Scientist: The target is bacterial holo-[acyl-carrier-protein] synthase: MILGLGLDVAEIPRIRDSLARFGERFIRRVLTEAEAAGMPANDPASYVAARFAAKEAAAKALGTGFAQGVTQTSIEVVNLPSGAPQLRLHGKALEIASAMGVEKMHISLTHGRDIAAATVILEGAA

The starting nanobody, numbered sequentially along its chain, is: QVQLVESGGGLVQAEGSLRLSCLVSGDLFSTSILGWYRQAPGKQREFVARIANEDNTKYADSVRGRFTISKDNSKKTLYLQMGSLQPEDTAVYYCRLFLHRDYWGQGTQVTVSS

A model of the two together, with the target as the first chain:
Amino acid sequence: MILGLGLDVAEIPRIRDSLARFGERFIRRVLTEAEAAGMPANDPASYVAARFAAKEAAAKALGTGFAQGVTQTSIEVVNLPSGAPQLRLHGKALEIASAMGVEKMHISLTHGRDIAAATVILEGAA
Amino acid sequence: QVQLVESGGGLVQAEGSLRLSCLVSGDLFSTSILGWYRQAPGKQREFVARIANEDNTKYADSVRGRFTISKDNSKKTLYLQMGSLQPEDTAVYYCRLFLHRDYWGQGTQVTVSS
Repeated sequence: MILGLGLDVAEIPRIRDSLARFGERFIRRVLTEAEAAGMPANDPASYVAARFAAKEAAAKALGTGFAQGVTQTSIEVVNLPSGAPQLRLHGKALEIASAMGVEKMHISLTHGRDIAAATVILEGAA
Repeated sequence: QVQLVESGGGLVQAEGSLRLSCLVSGDLFSTSILGWYRQAPGKQREFVARIANEDNTKYADSVRGRFTISKDNSKKTLYLQMGSLQPEDTAVYYCRLFLHRDYWGQGTQVTVSS
């Protein structure tokens, strides 16, 4: 049973501008420590934009946005060895997913030249 | 690689108590939902209880008020305190860690005699 669905698009040039303007302050707001450690030296804006979109999509799927204690660092993107993305929830985001009856999370990420997009599906028991 | 190892099962008389433990290896303990399931012979595996954080628990109706789920993040251990046990609670009890990935333990037998 689908319990939530979220979709979001982030503009890579806007993320690049934020990185240039605010640096580590922006990174700490958006990324967990593990995500920040994984930032590529080449084209970090695309990496951050994808995670920004993923966190927005997850927050929409949870039905909270970034409210009720859910922050951008409450939602983490982890890559499997294959490179496939997975979500990891912390704190209030984990509690809300559990209260909704979520048993599995699905995420897909993509990006082009100027945008990154993410979709999140939250699935409960059949 | 995540492993779940249940312990604490055994034979107990009706109205007795048992405490099950599930030790989790790996880094997923605090970012996953943890739960207990059980399967009696010839029946489907059924939900017993689950926990995300200390204030976020759910129980099957059949065990509410008798069983308490808890966890210790520092020991990476999930617990099930089972009280007022009845013969219908006889089953293999499984620990589950899910949401990020889905892992199951091997199970521990609980047998409640009359």

Colleague: All structures and outcomes here, including every judgment about binding, come from computation and not from experiment.

Scientist: What happens with arginine in place of Asp27, a CDR1 residue that only grazes the target's Arg88?

Colleague: It is disfavored by the calculation, and no reliable pose emerges. A positive charge near Arg88 may be unwelcome, but that is only an inference.

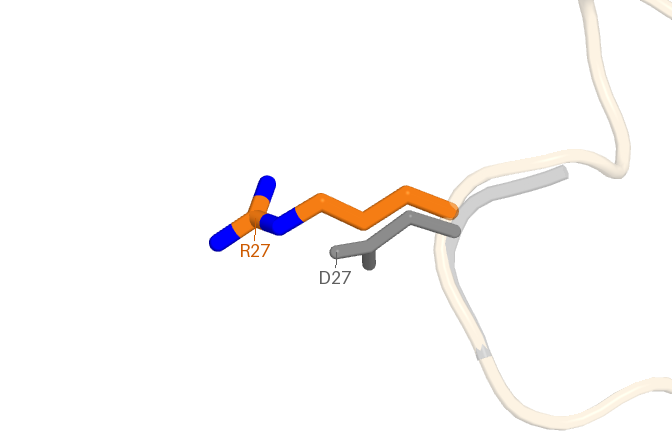
Arginine in place of Asp27, with the old side chain gray and the new one orange; target residues, blue in these close-ups, are too distant to appear. Only one of the repeated predictions is pictured each time, with dashes for its possible hydrogen bonds; some don't hold up in repeat predictions, and the text doesn't count them.

Scientist: Thr31, also in CDR1, rests against the target's Arg88 and His90. What about methionine there?

Colleague: The calculation disfavors it. The model cannot place this variant with confidence, so there are no contacts to explain why.

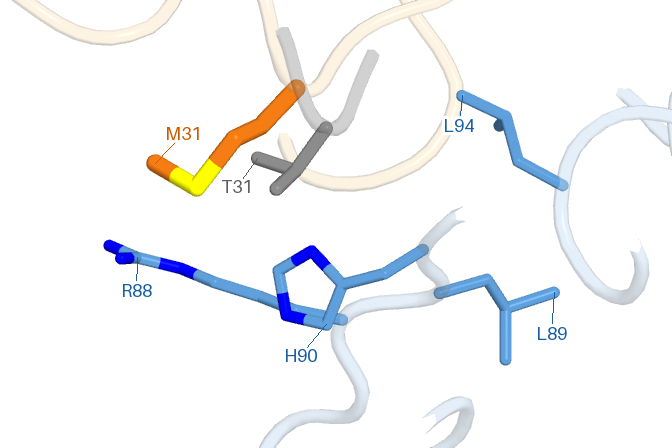
Methionine in place of Thr31, with target residues Arg88, His90 and Leu94.

Scientist: And arginine in place of that same Thr31?

Colleague: That comes out about level, so the starting sequence remains the working design. Arg31 brings a like charge close to the target's Arg88. Meanwhile, the binder's Ile33 gains contact with target Leu94, and its Tyr37 hydrogen-bonds to target Glu103, which may offset any repulsion.

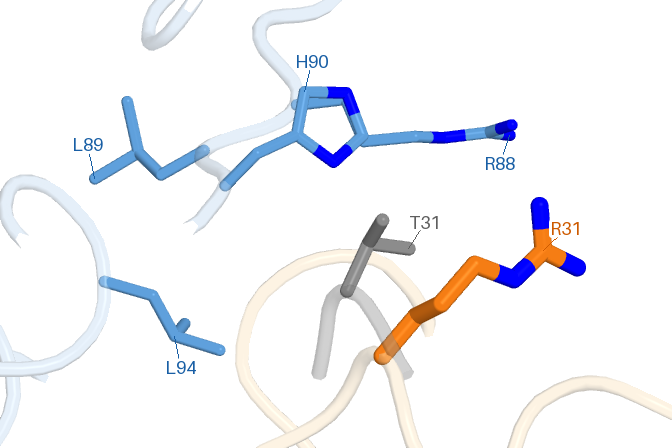
Arginine in place of Thr31, with target residues Arg88, His90 and Leu94.

Scientist: Suppose CDR1 takes tyrosine in place of Leu28 and threonine in place of Ser32. The old residues just brush the target's Arg88 and Leu94, respectively.

Colleague: The calculation has no real preference, and neither is kept. Tyr28 lies against Arg88 and hydrogen-bonds to the target's Gln86, while Thr32 stays at the fringe of Leu94. The added contacts bring no net gain.

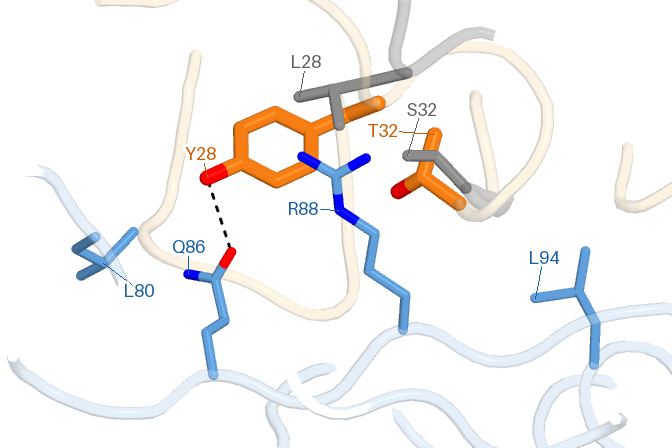
Tyrosine in place of Leu28 and threonine in place of Ser32, with target residues Gln86, Arg88 and Leu94.

Scientist: In CDR3, His100 leans on the target's Gln86 and hydrogen-bonds to the backbone of its Leu87. How does asparagine do there?

Colleague: It is strongly favored by the calculation and enters the working design. Asn100 makes only glancing contact with target Gln86, Leu87, Arg88 and Met105, while the binder's Asn53 gains a hydrogen bond to the backbone of target Gly91. A smaller polar side chain may sit more easily beside these strands, though the contacts hardly explain so large a gain.

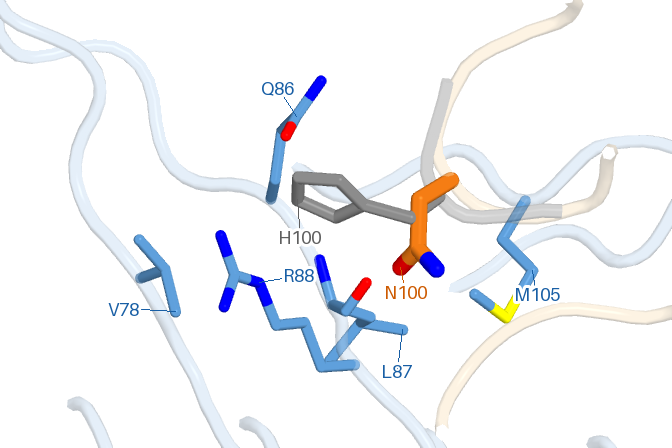
Asparagine in place of His100, with target residues Gln86, Leu87, Arg88 and Met105.

Scientist: What about leucine in place of Ile33 in CDR1, with aspartate in place of Arg101 in CDR3? Ile33 contacts the target's Ser98, and Arg101 skims its Gln86.

Colleague: The pair is favored by the calculation, and both carry forward. Leu33 reaches Leu94 as well as Ser98 on the target's helix, and Asp101 hydrogen-bonds to Gln86. The binder's Leu99 also gains a backbone hydrogen bond with target Glu103, and Asn100 settles against target Arg88. Extra hydrophobic contact or the charge reversal could help; this variant cannot separate them.

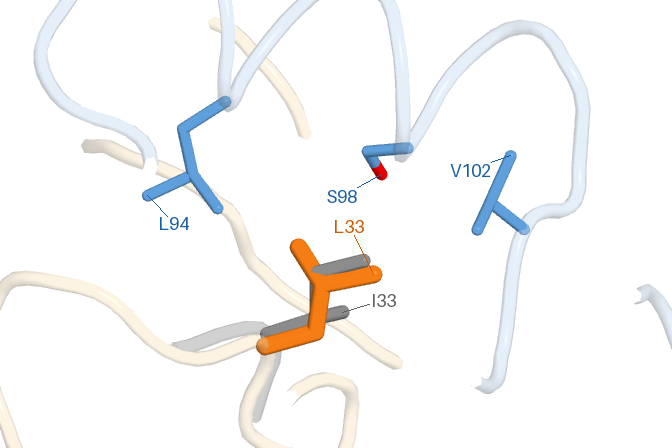
Leucine in place of Ile33, with target residues Leu94, Ser98 and Val102.

Scientist: Leu99 in CDR3 nestles against the target's Val102 and Met105, with backbone hydrogen bonds to Glu103 and Met105. What if it becomes alanine?

Colleague: The calculation disfavors that heavily and finds no dependable pose. Alanine can still make backbone hydrogen bonds, so the likely loss is leucine's fit against the hydrophobic patch, which may hold the loop in position.

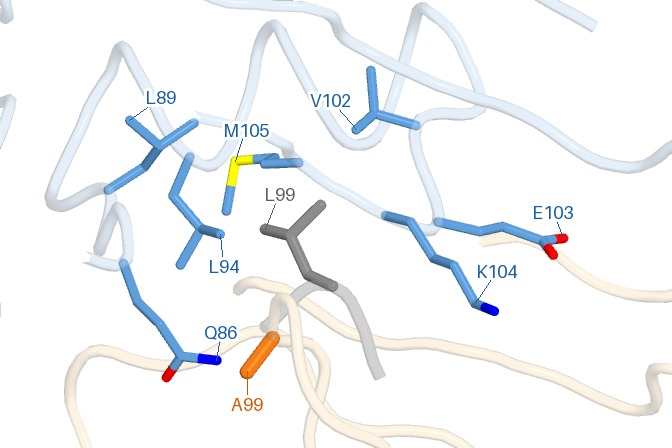
Alanine in place of Leu99, with target residues Val102, Glu103 and Met105.

Scientist: How about proline in place of Thr31, which still lies against the target's Arg88 and His90?

Colleague: It is disfavored by the calculation. Pro31 retains only a light touch on target Leu94. The binder's Leu28 loses target Arg88, its Ala52 loses Leu94, and its Arg50 trades a hydrogen bond to the Ser98 backbone for interactions with Val102 and Glu103. Proline's constrained backbone may shift how the nanobody sits.

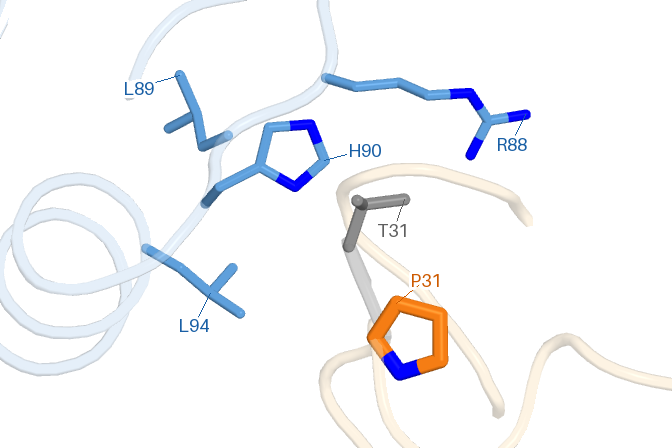
Proline in place of Thr31, with target residues Arg88, His90 and Leu94.

Scientist: Take leucine in place of Ser32, at the edge of the target's Leu94, plus threonine in place of Leu99, on its Val102 and Met105.

Colleague: That variant is sharply disfavored by the calculation, and its placement is uncertain. A short, polar threonine probably covers the hydrophobic patch poorly, in keeping with the alanine result, but Leu32 could contribute too.

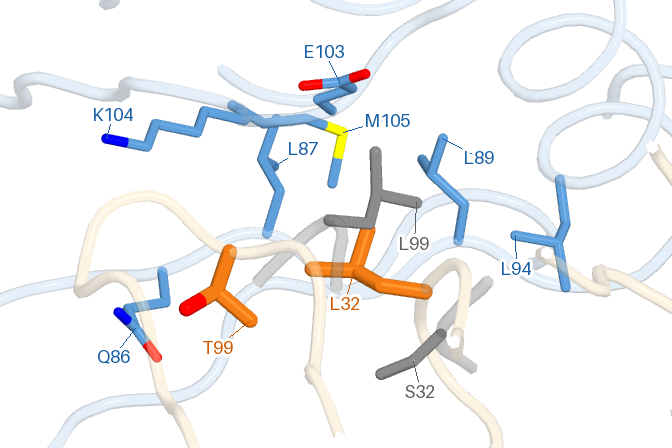
Threonine in place of Leu99 and leucine in place of Ser32, with target residues Leu94, Glu103 and Met105.

Scientist: Leu33 touches the target's Leu94 and Ser98. What does putting isoleucine back do?

Colleague: The calculation is essentially indifferent, and leucine stays. Ile33 keeps Ser98 and loses Leu94, so that extra contact seems dispensable. This points to Asp101 as the likelier source of the earlier pair's gain.

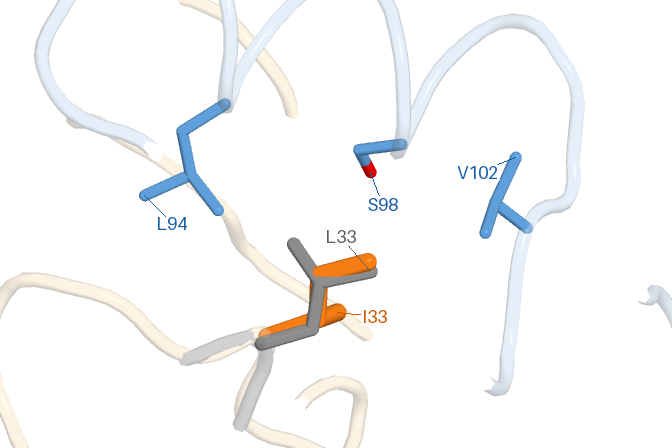
Isoleucine in place of Leu33, with target residues Leu94, Ser98 and Val102.

Scientist: What about tyrosine in place of Leu28, which now rests on the target's Arg88, with isoleucine in place of Arg96? That CDR3 arginine forms a salt bridge with the target's Glu103.

Colleague: They are disfavored by the calculation by a wide margin, with no trustworthy pose. Isoleucine cannot make the salt bridge, and Tyr28 was tolerated in an earlier variant, so I suspect position 96. Neither mutation is tested alone, though.

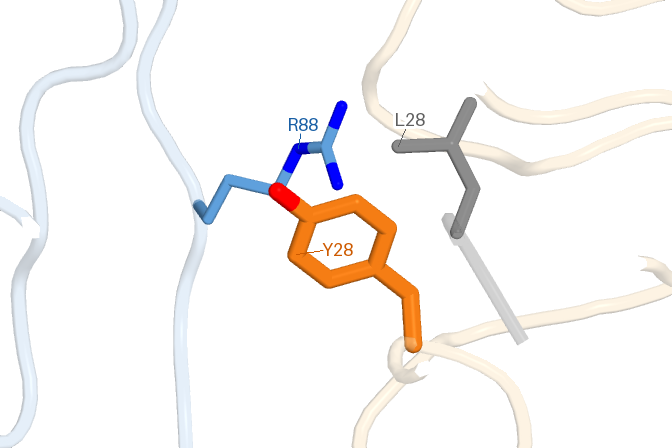
Tyrosine in place of Leu28, with target residue Arg88.

Scientist: And threonine in place of Ser32 by itself? The serine makes only marginal contact with the target's Leu94.

Colleague: The calculation disfavors it. Thr32 is just as marginal, and CDR3 even gains contacts, including a hydrogen bond from Asn100 to the backbone of target Leu87. The contacts don't account for this result.

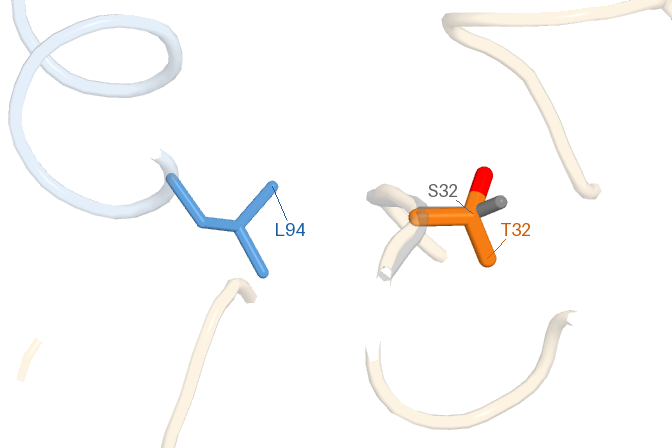
Threonine in place of Ser32, with target residue Leu94.

Scientist: In CDR2, Ala52 sits against the target's Leu94 and Glu95, while Lys58 has no steady contact. What about valine in place of Ala52 and isoleucine in place of Lys58?

Colleague: This variant is favored by the calculation and becomes the working design. Val52 meets the same two helix residues, and Ile58 lightly brushes the target's Ser98 and Ala99. More nonpolar surface may fit the helix more snugly, but the credit belongs to the pair.

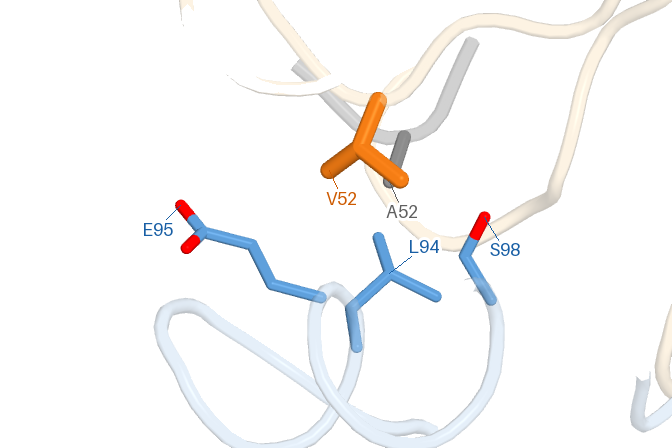
Valine in place of Ala52, with target residues Leu94, Glu95 and Ser98.

Scientist: Phe98 in CDR3 lies against the target's Glu103. How does leucine fare there?

Colleague: It is strongly disfavored by the calculation, although Leu98 still touches Glu103. The flat ring may cover that glutamate or support the loop better in this design, but the contacts alone don't show why.

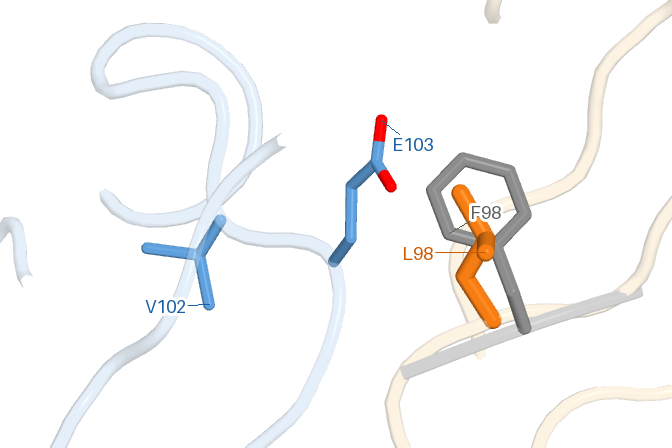
Leucine in place of Phe98, with target residues Val102 and Glu103.

Scientist: What about aspartate in place of Asn56, the CDR2 residue resting on the target's Glu95?

Colleague: The calculation disfavors the mutation. Asp56 puts a negative charge beside Glu95, so repulsion is the likely cause. Some contacts appear elsewhere, but the binder's Thr31 loses target Arg88, and Leu99 loses its backbone hydrogen bond with target Glu103.

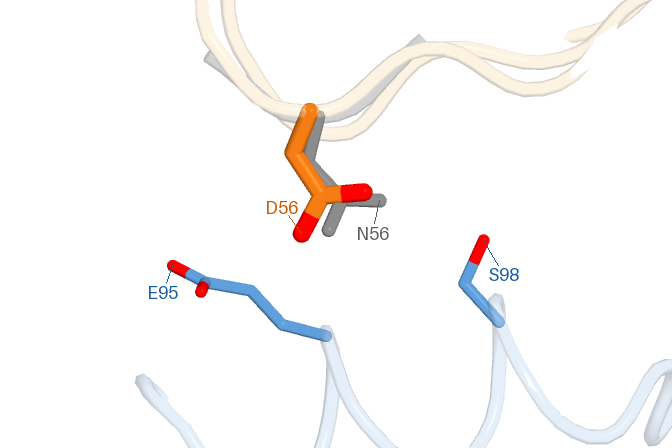
Aspartate in place of Asn56, with target residues Glu95 and Ser98.

Scientist: Suppose leucine in place of Phe98, next to the target's Glu103, comes with valine in place of Leu34, a CDR1 residue with no lasting target contact.

Colleague: The combination is disfavored by the calculation, though less severely than Leu98 alone. Val34 makes no steady contact either, and Leu98 stays on Glu103. The binder's Tyr37 gains a hydrogen bond to Glu103, while Thr31 loses target Arg88. Any influence of Val34 is presumably indirect.

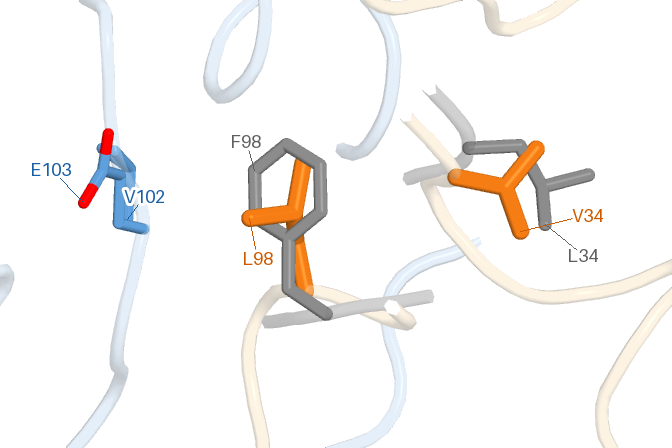
Leucine in place of Phe98 and valine in place of Leu34, with target residues Val102 and Glu103.

Scientist: And leucine in place of Phe98 together with arginine in place of Thr31? The old residues touch the target's Glu103 and Arg88, respectively.

Colleague: The calculation rates it about even with the working design, which stays unchanged. Arg31 lies against Arg88 despite their like charges, and Leu98 keeps Glu103. The binder's Tyr37 and Arg96 add contacts to Glu103, and its Asp102 meets target Lys104, while Leu33 and Asn53 lose contacts with the helix. That rearrangement may compensate for the missing ring, so the cost of Leu98 depends on context.

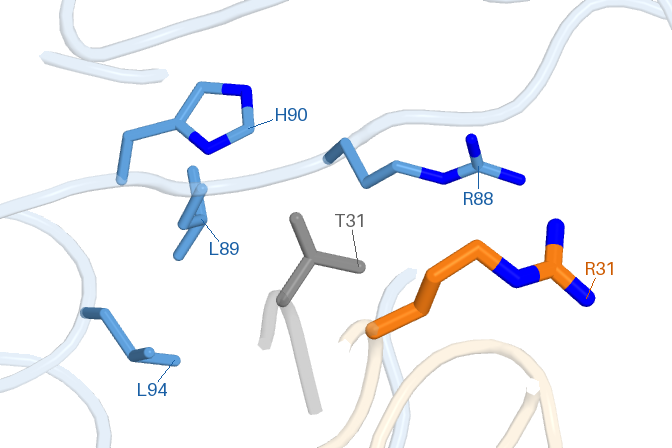
Arginine in place of Thr31, with target residues Arg88, His90 and Leu94.

Scientist: What about arginine in place of Leu28 and phenylalanine in place of Leu99? Leu28 contacts the target's Arg88, and Leu99 its Val102, Glu103 and Met105.

Colleague: They are heavily disfavored by the calculation. Arg28 brings a positive charge near Arg88. Phe99 reaches further, adding target Leu89 and Ala97, but the backbone hydrogen bond with Glu103 passes to the binder's Asn100. Repulsion, a loop displaced by the larger ring, or both could be responsible.

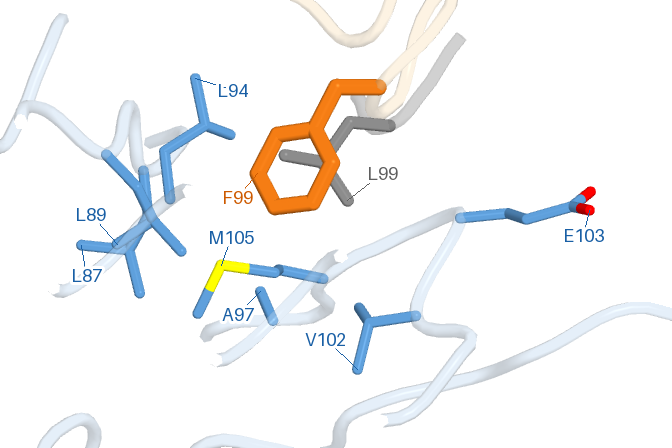
Phenylalanine in place of Leu99, with target residues Leu89, Ala97, Val102, Glu103 and Met105.

Scientist: Which design comes out best overall?

Colleague: The working design with Leu33, Val52, Ile58, Asn100 and Asp101. It is strongly favored by the calculation over the start, though its predicted interface is only moderately confident. Its sequence is: QVQLVESGGGLVQAEGSLRLSCLVSGDLFSTSLLGWYRQAPGKQREFVARIVNEDNTIYADSVRGRFTISKDNSKKTLYLQMGSLQPEDTAVYYCRLFLNDDYWGQGTQVTVSS

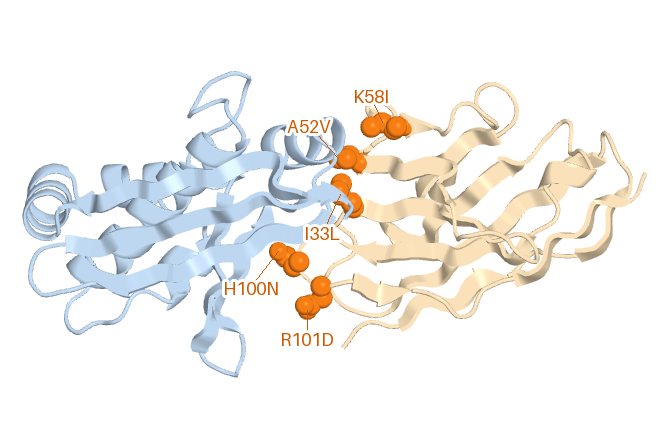
The whole final complex, with the target pale blue, the binder pale orange and the side chains that differ from the start as orange spheres.

Scientist: So what does this target want from a binder?

Colleague: The predictions favor a CDR3 fitted against the target's Val102, Glu103 and Met105. That means leucine at binder position 99 for hydrophobic contact and backbone pairing, arginine at 96 for the salt bridge, and preferably an aromatic ring at 98. Small, polar asparagine at 100 gives the largest gain, and aspartate at 101 probably helps.

Along the target's helix from Leu94 to Ser98, they favor modest nonpolar side chains at binder positions 33 and 52, with Val52 and Ile58 supported only as a pair. Arg50 and Asn53 supply hydrogen bonds there, and neutral Asn56 suits target Glu95. In CDR1, Leu28 and Thr31 rest against target Arg88.

The predictions argue against shrinking Leu99, putting a negative charge at 56, using methionine or proline at 31, or enlarging Ser32. Extra arginines near target Arg88 bring no net gain in any variant, and more contacts do not by themselves mean stronger predicted binding.